# A Minibinder for a DUF5655 Domain-Containing Protein

An arginine projects from a β-strand in the middle of the binding site on this DUF5655 domain-containing protein from Desulfobacterales, with tyrosines and small residues around it. Substitutions were tried in a helical, 63-residue minibinder, each mutant being built from and compared with the best design so far. Every structure and binding effect described here was computed, not measured.

Target sequence: MPLYEYIDQFQKALERLLDFGLTESFDFKQEIRPGKQAAINAEVFLINETILYIRAYITAKYKISLLSYAFQYQNKNGKLIFRYDNATHKPPLGFKEHKHLGNGEIIEASSPEPKHLIDEIIESFC

Starting binder sequence: NYEDEMLEVSDEILFYIRQALSGTPLSDFFEGKAEEKAKEEGISPEILESAYEILRREREALQ

Folding the sequences together gives this model.
């Protein structure tokens, strides 16, 4: 898949929140870099007083892969609802890709497809 | 000079620094990513700090 198609799919998945009338504000930025790399920055403020932060650094050198990402969903007061990320953790987790839960637990989880991330947010919205 | 130091820093590290400076809840996460990637690429702490200073001034100039 070309890099621009992946970014477009990502943007369209996030835009479902806008299309469903669930957003107070929607900001999506992307930047293509030399060497088949790209950055995605998104911030979506939702009508239920929650915020979705998206940060990703992507390569398409061989196939699409997320070199680094954080998909963080929280309420406006800063309380985490969930976060998917691949940061190095201390103490080590035994797995690179993981999900932080609102209760403080951390579980192994691969990065979700953008549409499934949005489905999860819509489900927790209610 | 700081321009020469910026040429030593990859676009990936510059992205991480910009996120670390953004003032979002993810700033600390990306500060860690910038430090980790700089070590992998052999970027000295002094060069990394110079990149932070340059990008901090860039952000202030746009406000």
């Amino acid at each position: 898949m070309p890099l621009y198609e992946y970014i477009d799919q990502f943007q369209k998945a996030l835009e479902r929140l806008l299309d469903f009338g669930l957003t107070e504000s929607f900001d999506f930025k992307q930047e293509i870099r030399p060497g088949k790399q790209a950055a995605i920055n998104a911030e979506v403020f939702l009508i239920n007083e929650t915020i979705l932060y998206i940060r990703a650094y992507i390569t398409a050198k061989y196939k699409i892969s997320l070199l680094s990402y954080a998909f963080q969903y929280q309420n406006k007061n800063g309380k985490l609802i969930f976060r998917y990320d691949n940061a190095t953790h201390k103490p080590p987790l035994g797995f690179k890709e993981h999900k932080h839960l609102g209760n403080g637990e951390i579980i192994e989880a691969s990065s979700p497809e953008p549409k499934h991330l949005i489905d999860e947010i819509i489900e927790s919205f209610c | 000079n700081y321009e020469d130091e910026m040429l030593e820093v990859s676009d990936e590290i510059l992205f991480y620094i910009r996120q670390a400076l953004s003032g979002t809840p993810l700033s600390d996460f990306f500060e860690g990513k910038a430090e980790e990637k700089a070590k992998e690429e052999g970027i000295s702490p002094e060069i990394l700090e110079s990149a932070y200073e340059i990008l901090r001034r860039e952000r202030e100039a746009l406000q």

## Q19N

The binder's Gln19, in helix 2, hydrogen-bonded to the target's Asn41 and packed against and hydrogen-bonded to its central arginine, Arg55. Substituting asparagine was predicted to boost binding greatly, and the change was kept. Asn19 preserved these contacts, while binder Phe15 now reached Arg55 too. The shorter amide may have let the helix sit more snugly.

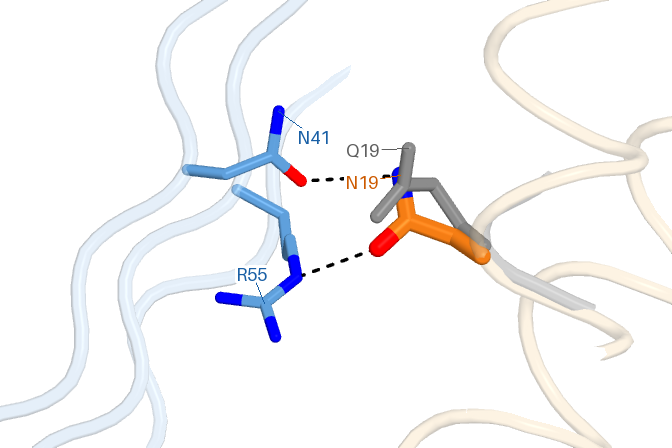
Q19N with target Asn41 and Arg55, showing the old side chain in gray, the new one in orange and target residues in blue. Dashes in these pictures mark polar contacts in a single prediction; the description keeps to bonds found in a majority of the models.

## M6A+T24D

Binder Met6 had no steady target contact, and Thr24, in a loop, rested on the target's Tyr53. Predicted affinity decreased sharply, and the pair was discarded. Asp24 formed a salt bridge with target Arg55 but lay near target Glu43, whose like charge may have offset it. Neither substitution could be blamed individually.

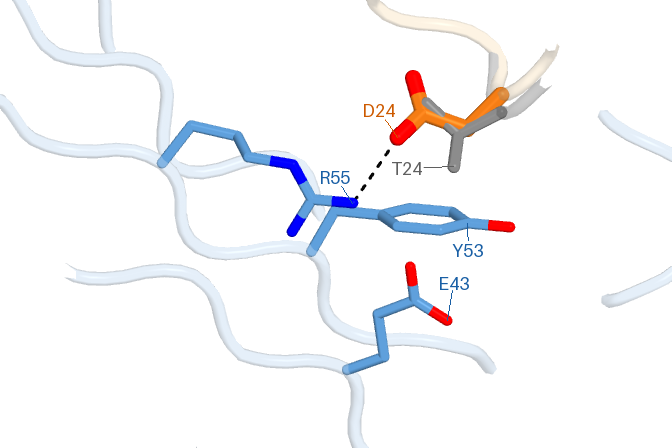
T24D with target Glu43, Tyr53 and Arg55.

## I17V+A34V

Neither Ile17 nor Ala34 of the binder touched the target consistently. The mutant was predicted to diminish binding and was dropped. The valines also stayed clear of the target, leaving the loss unexplained by contacts.

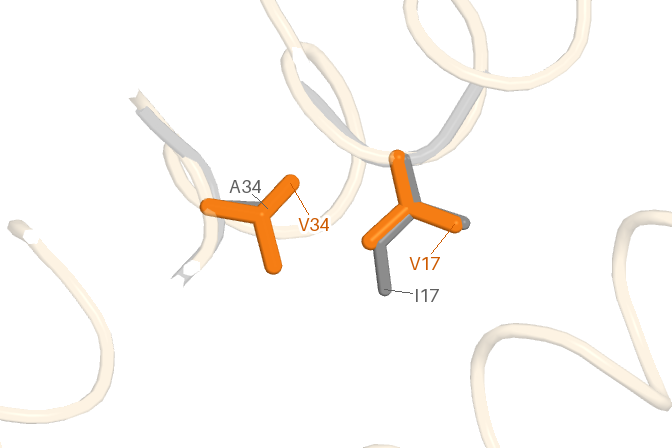
I17V+A34V, with no target residue near enough to draw.

## F15W

Binder Phe15 lay across the target's Ala39, Arg55, Ala56 and Tyr57. With tryptophan, predicted affinity was essentially unchanged, so phenylalanine stayed. Trp15 covered the same patch and added packing and a hydrogen bond with target Asn41, but binder Asn19 stopped packing on Arg55, perhaps cancelling the gain.

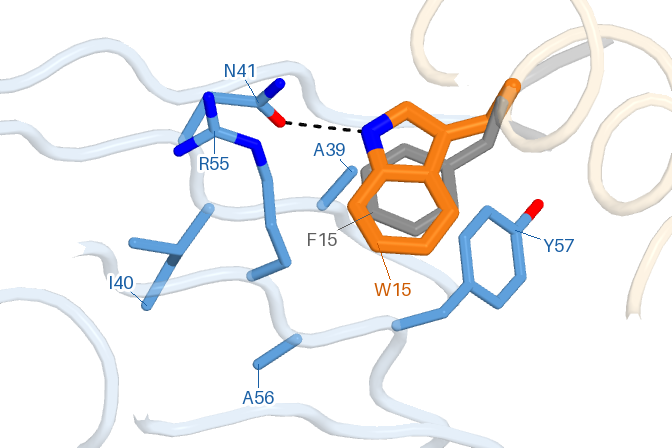
F15W with target Ala39, Asn41, Arg55, Ala56 and Tyr57.

## T24V+F30W

The binder's Thr24 touched target Tyr53, and its Phe30, in helix 3, touched target Arg55. Together the substitutions were predicted to diminish binding severely, and neither was kept. Val24 retained Tyr53 and made a backbone hydrogen bond with Arg55. Trp30 spread onto target Ser68 and Tyr69, while binder Leu26 lost target Ala70. Crowding by the indole was one possible cause.

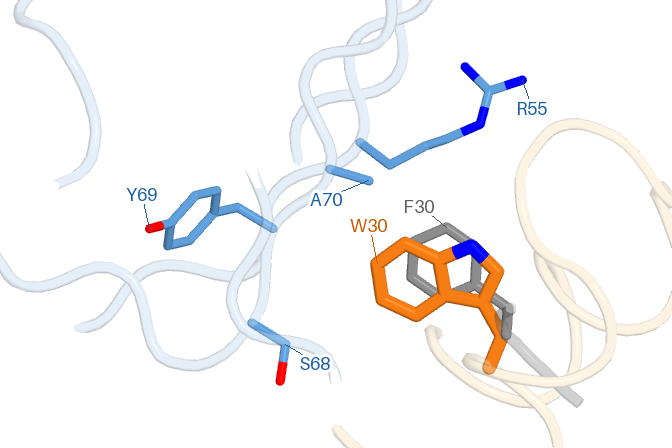
F30W with target Arg55, Ser68, Tyr69 and Ala70.

## F29M

Binder Phe29 packed against the target's Ala70, Asp85 and Ala87. Methionine decreased predicted affinity and was set aside. It reached target Arg83 and Asp85 but left both alanines, and binder Glu36 lost its hydrogen bond to target Thr88. A flat ring probably covered these small residues better than a flexible chain.

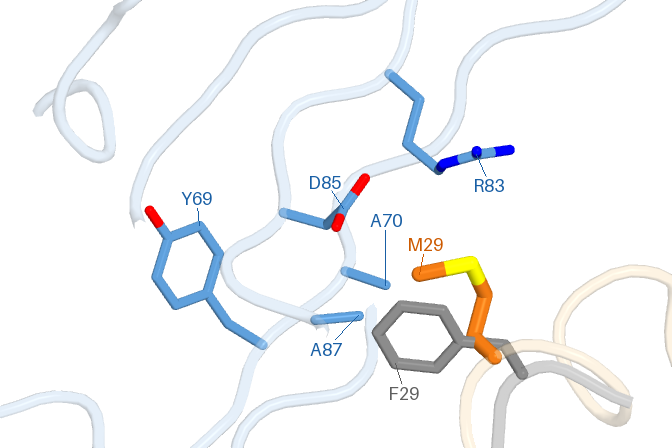
F29M with target Ala70, Arg83, Asp85 and Ala87.

## F30Y

Binder Phe30, resting on target Arg55, became tyrosine. A large decrease in predicted affinity ruled this mutant out. Tyr30 still packed on Arg55, so the contacts offered no explanation, though this and the tryptophan mutant suggested little room for anything beyond phenylalanine.

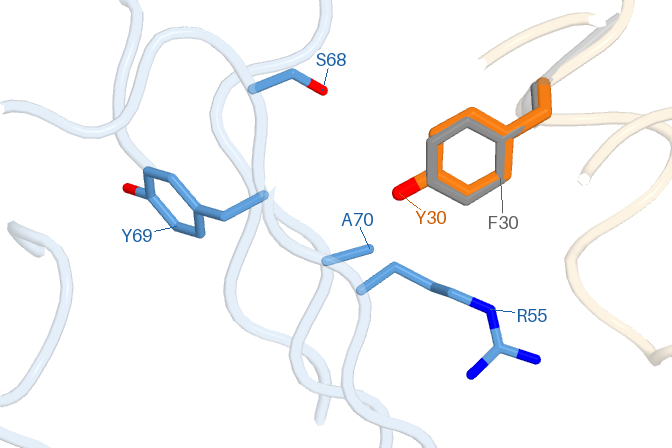
F30Y with target Arg55, Ser68, Tyr69 and Ala70.

## P25Y

Pro25, in the binder's loop, sat against target Tyr53. Tyrosine here was predicted to diminish binding drastically and was rejected. The mutant could not be placed reliably on the target. Proline's rigidity may have shaped the turn between helices 2 and 3.

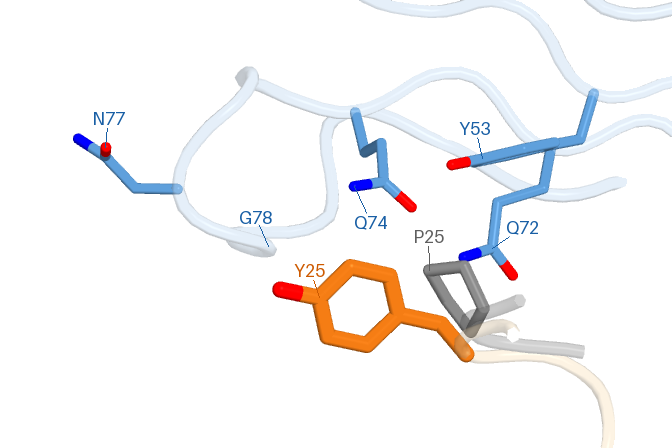
P25Y with target Tyr53, Gln72 and Gln74.

## Y16L

The binder's Tyr16 packed on target Ser68. Predicted affinity increased with leucine, and this mutant became the best design so far. Leu16 only grazed Ser68, but binder Glu12 now hydrogen-bonded to that serine and packed on target Leu67, while binder Pro25 reached target Gln74. Removing the ring apparently let neighboring residues settle against the target.

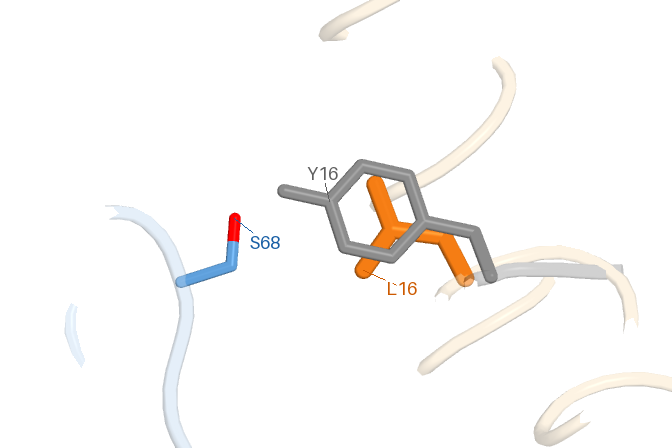
Y16L with target Ser68.

## T24D

Binder Thr24, still on target Tyr53, was changed to aspartate alone. Predicted affinity held steady, and threonine was retained. Asp24 again paired with target Arg55 close to target Glu43, so attraction and repulsion may have roughly balanced.

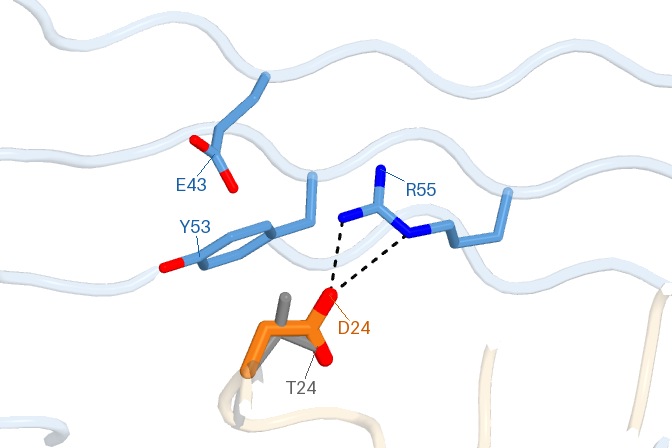
T24D with target Glu43, Tyr53 and Arg55.

## D11L

Binder Asp11 packed against the target's Arg33 and formed a salt bridge with it. Leucine was predicted to diminish binding substantially and went no further. It merely brushed target Arg33, Pro34, Gln37 and Tyr57, and binder Arg18 now lay near Arg33. Trading a complementary charge for a repulsive neighbor was the likely cost.

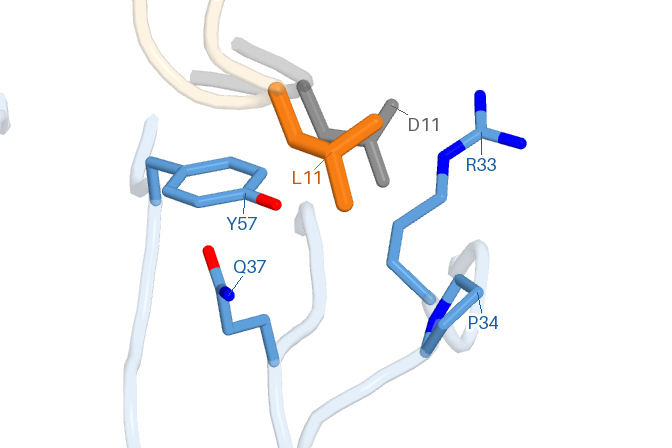
D11L with target Arg33, Pro34, Gln37 and Tyr57.

## E12R+K33L

Binder Glu12 contacted target Tyr57, Leu67 and Ser68. Binder Lys33 packed on target Ser68 and Ala87 and hydrogen-bonded to Asn86, near the target's like-charged Lys96. Predicted affinity decreased, and both substitutions were dropped. Arg12 kept the glutamate's partners and added a hydrogen bond to the Leu67 backbone, but Leu33 kept only Ala87, and binder Glu36 lost its salt bridge to Lys96. Those polar losses may have mattered, although neither edit was tested alone.

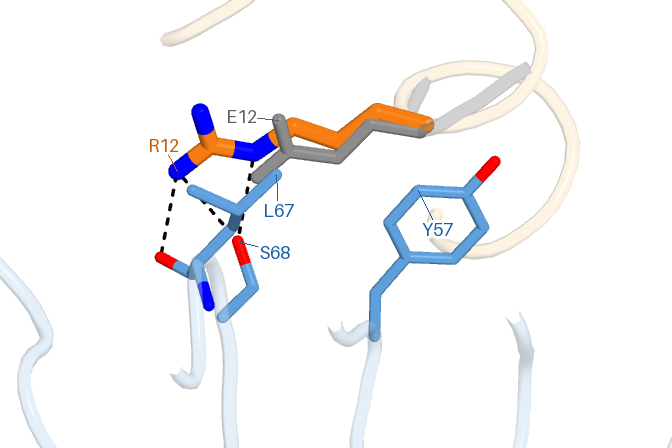
E12R with target Tyr57, Leu67 and Ser68.

## L26F

The binder's Leu26 nestled among target Tyr53, Ala70 and Gln72. Phenylalanine was predicted to diminish binding, so leucine remained. The ring added target Arg55 to these partners, but binder Thr24 lost Tyr53 and binder Phe30 lost Ala70, suggesting that the extra bulk displaced its neighbors.

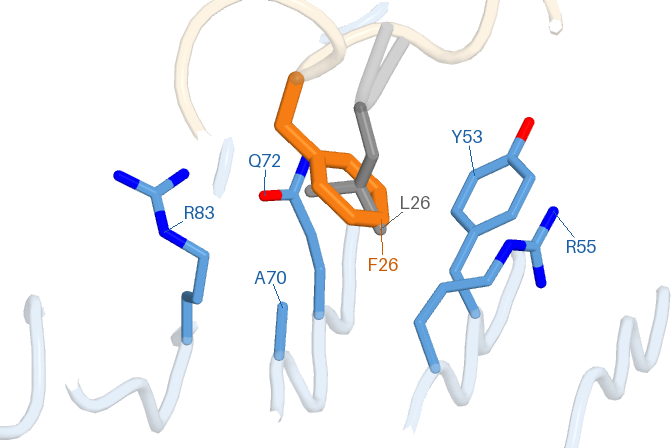
L26F with target Tyr53, Arg55, Ala70 and Gln72.

## E41Y

Binder Glu41, in helix 3, had no lasting target contact. Tyrosine brought a steep decrease in predicted affinity and was not kept. No dependable binding arrangement emerged, and the glutamate's contacts did not reveal why.

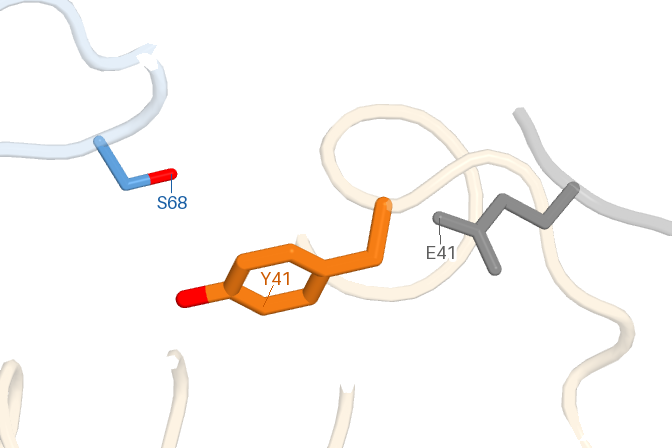
E41Y laid onto the earlier design's pose, with target Ser68.

## F15W+S50E

Binder Phe15 still covered target Ala39, Arg55, Ala56 and Tyr57, while Ser50, in helix 4, made no steady target contact. This pair was predicted to boost binding and was carried forward. Trp15 kept the patch and hydrogen-bonded to target Asn41, whereas Glu50 stayed off the interface. Since F15W alone had been neutral before Y16L, the gain could have come from Glu50, from tryptophan beside Leu16, or from the combination.

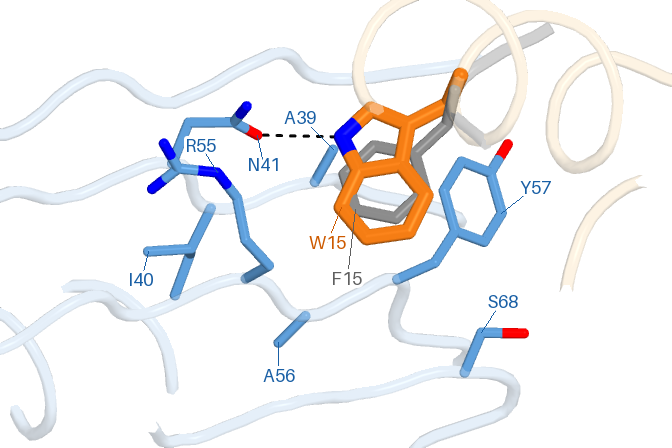
F15W with target Ala39, Asn41, Arg55, Ala56 and Tyr57.

## M6A+T24D

Binder Met6 remained off the interface, and Thr24 now only skimmed target Glu43, Tyr53 and Arg55. Predicted affinity scarcely moved, and the pair was not adopted. Asp24 bridged to Arg55 near Glu43, while binder Asn19 lost its hydrogen bond to Arg55, perhaps through competition. The pair's earlier penalty thus seemed to depend on the surrounding sequence.

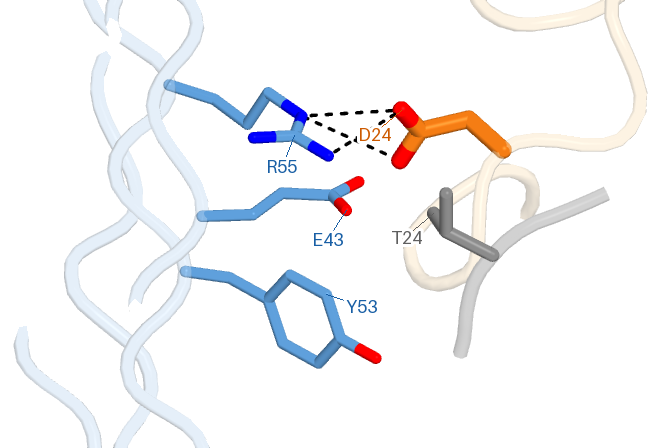
T24D with target Glu43, Tyr53 and Arg55.

## E41Y+A61E

The binder's Glu41 and Ala61 both lacked steady target contacts. The double substitution was predicted to diminish binding greatly and was discarded. As with E41Y alone, no reliable complex was modelled, so the tyrosine may have sufficed to cause the loss.

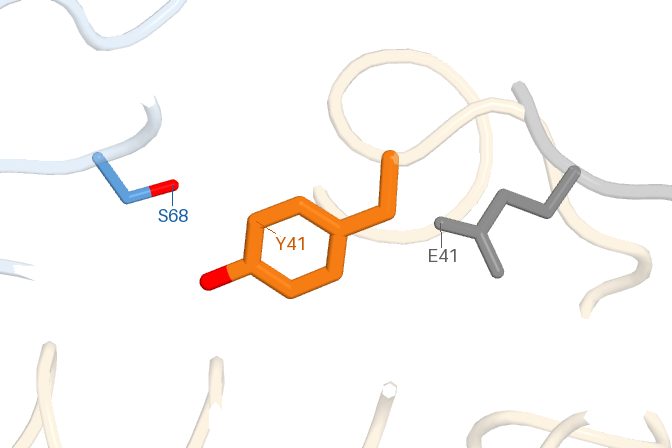
E41Y laid onto the earlier design's pose, with target Ser68.

## What the target wants from a binder

The best design overall carried F15W+Y16L+Q19N+S50E. It had a confidently modelled interface and far higher predicted affinity than the start.

Final binder sequence: NYEDEMLEVSDEILWLIRNALSGTPLSDFFEGKAEEKAKEEGISPEILEEAYEILRREREALQ

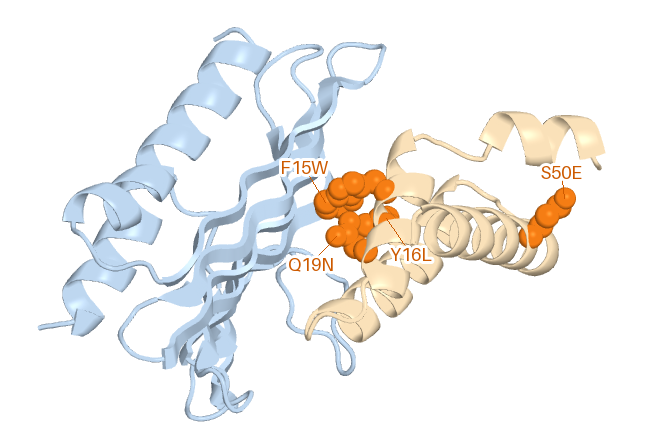
The final complex, with the target pale blue, the binder pale orange and side chains that differ from the start as orange spheres.

On helix 2, the predictions favored a short amide at binder position 19, hydrogen-bonding to target Asn41 and Arg55, and an aromatic ring at binder position 15 over target Ala39, Arg55, Ala56 and Tyr57. Leucine was preferred to tyrosine at position 16. Binder Asp11 complemented target Arg33, and binder Glu12 engaged target Ser68.

In the loop and helix 3, they favored the existing nonpolar residues: binder Pro25 and Leu26 against target Tyr53, binder Phe29 over target Ala70 and Ala87, and binder Phe30 on target Arg55. The binder's Lys33 and Glu36 supplied polar contacts to the target's Asn86, Thr88 and Lys96.

The predictions argued against larger side chains at binder positions 25, 26 and 30, losing the ring at 29 or the acid at 11, and tyrosine at 41. An added salt bridge from position 24 to target Arg55, beside the target's Glu43, never increased predicted affinity.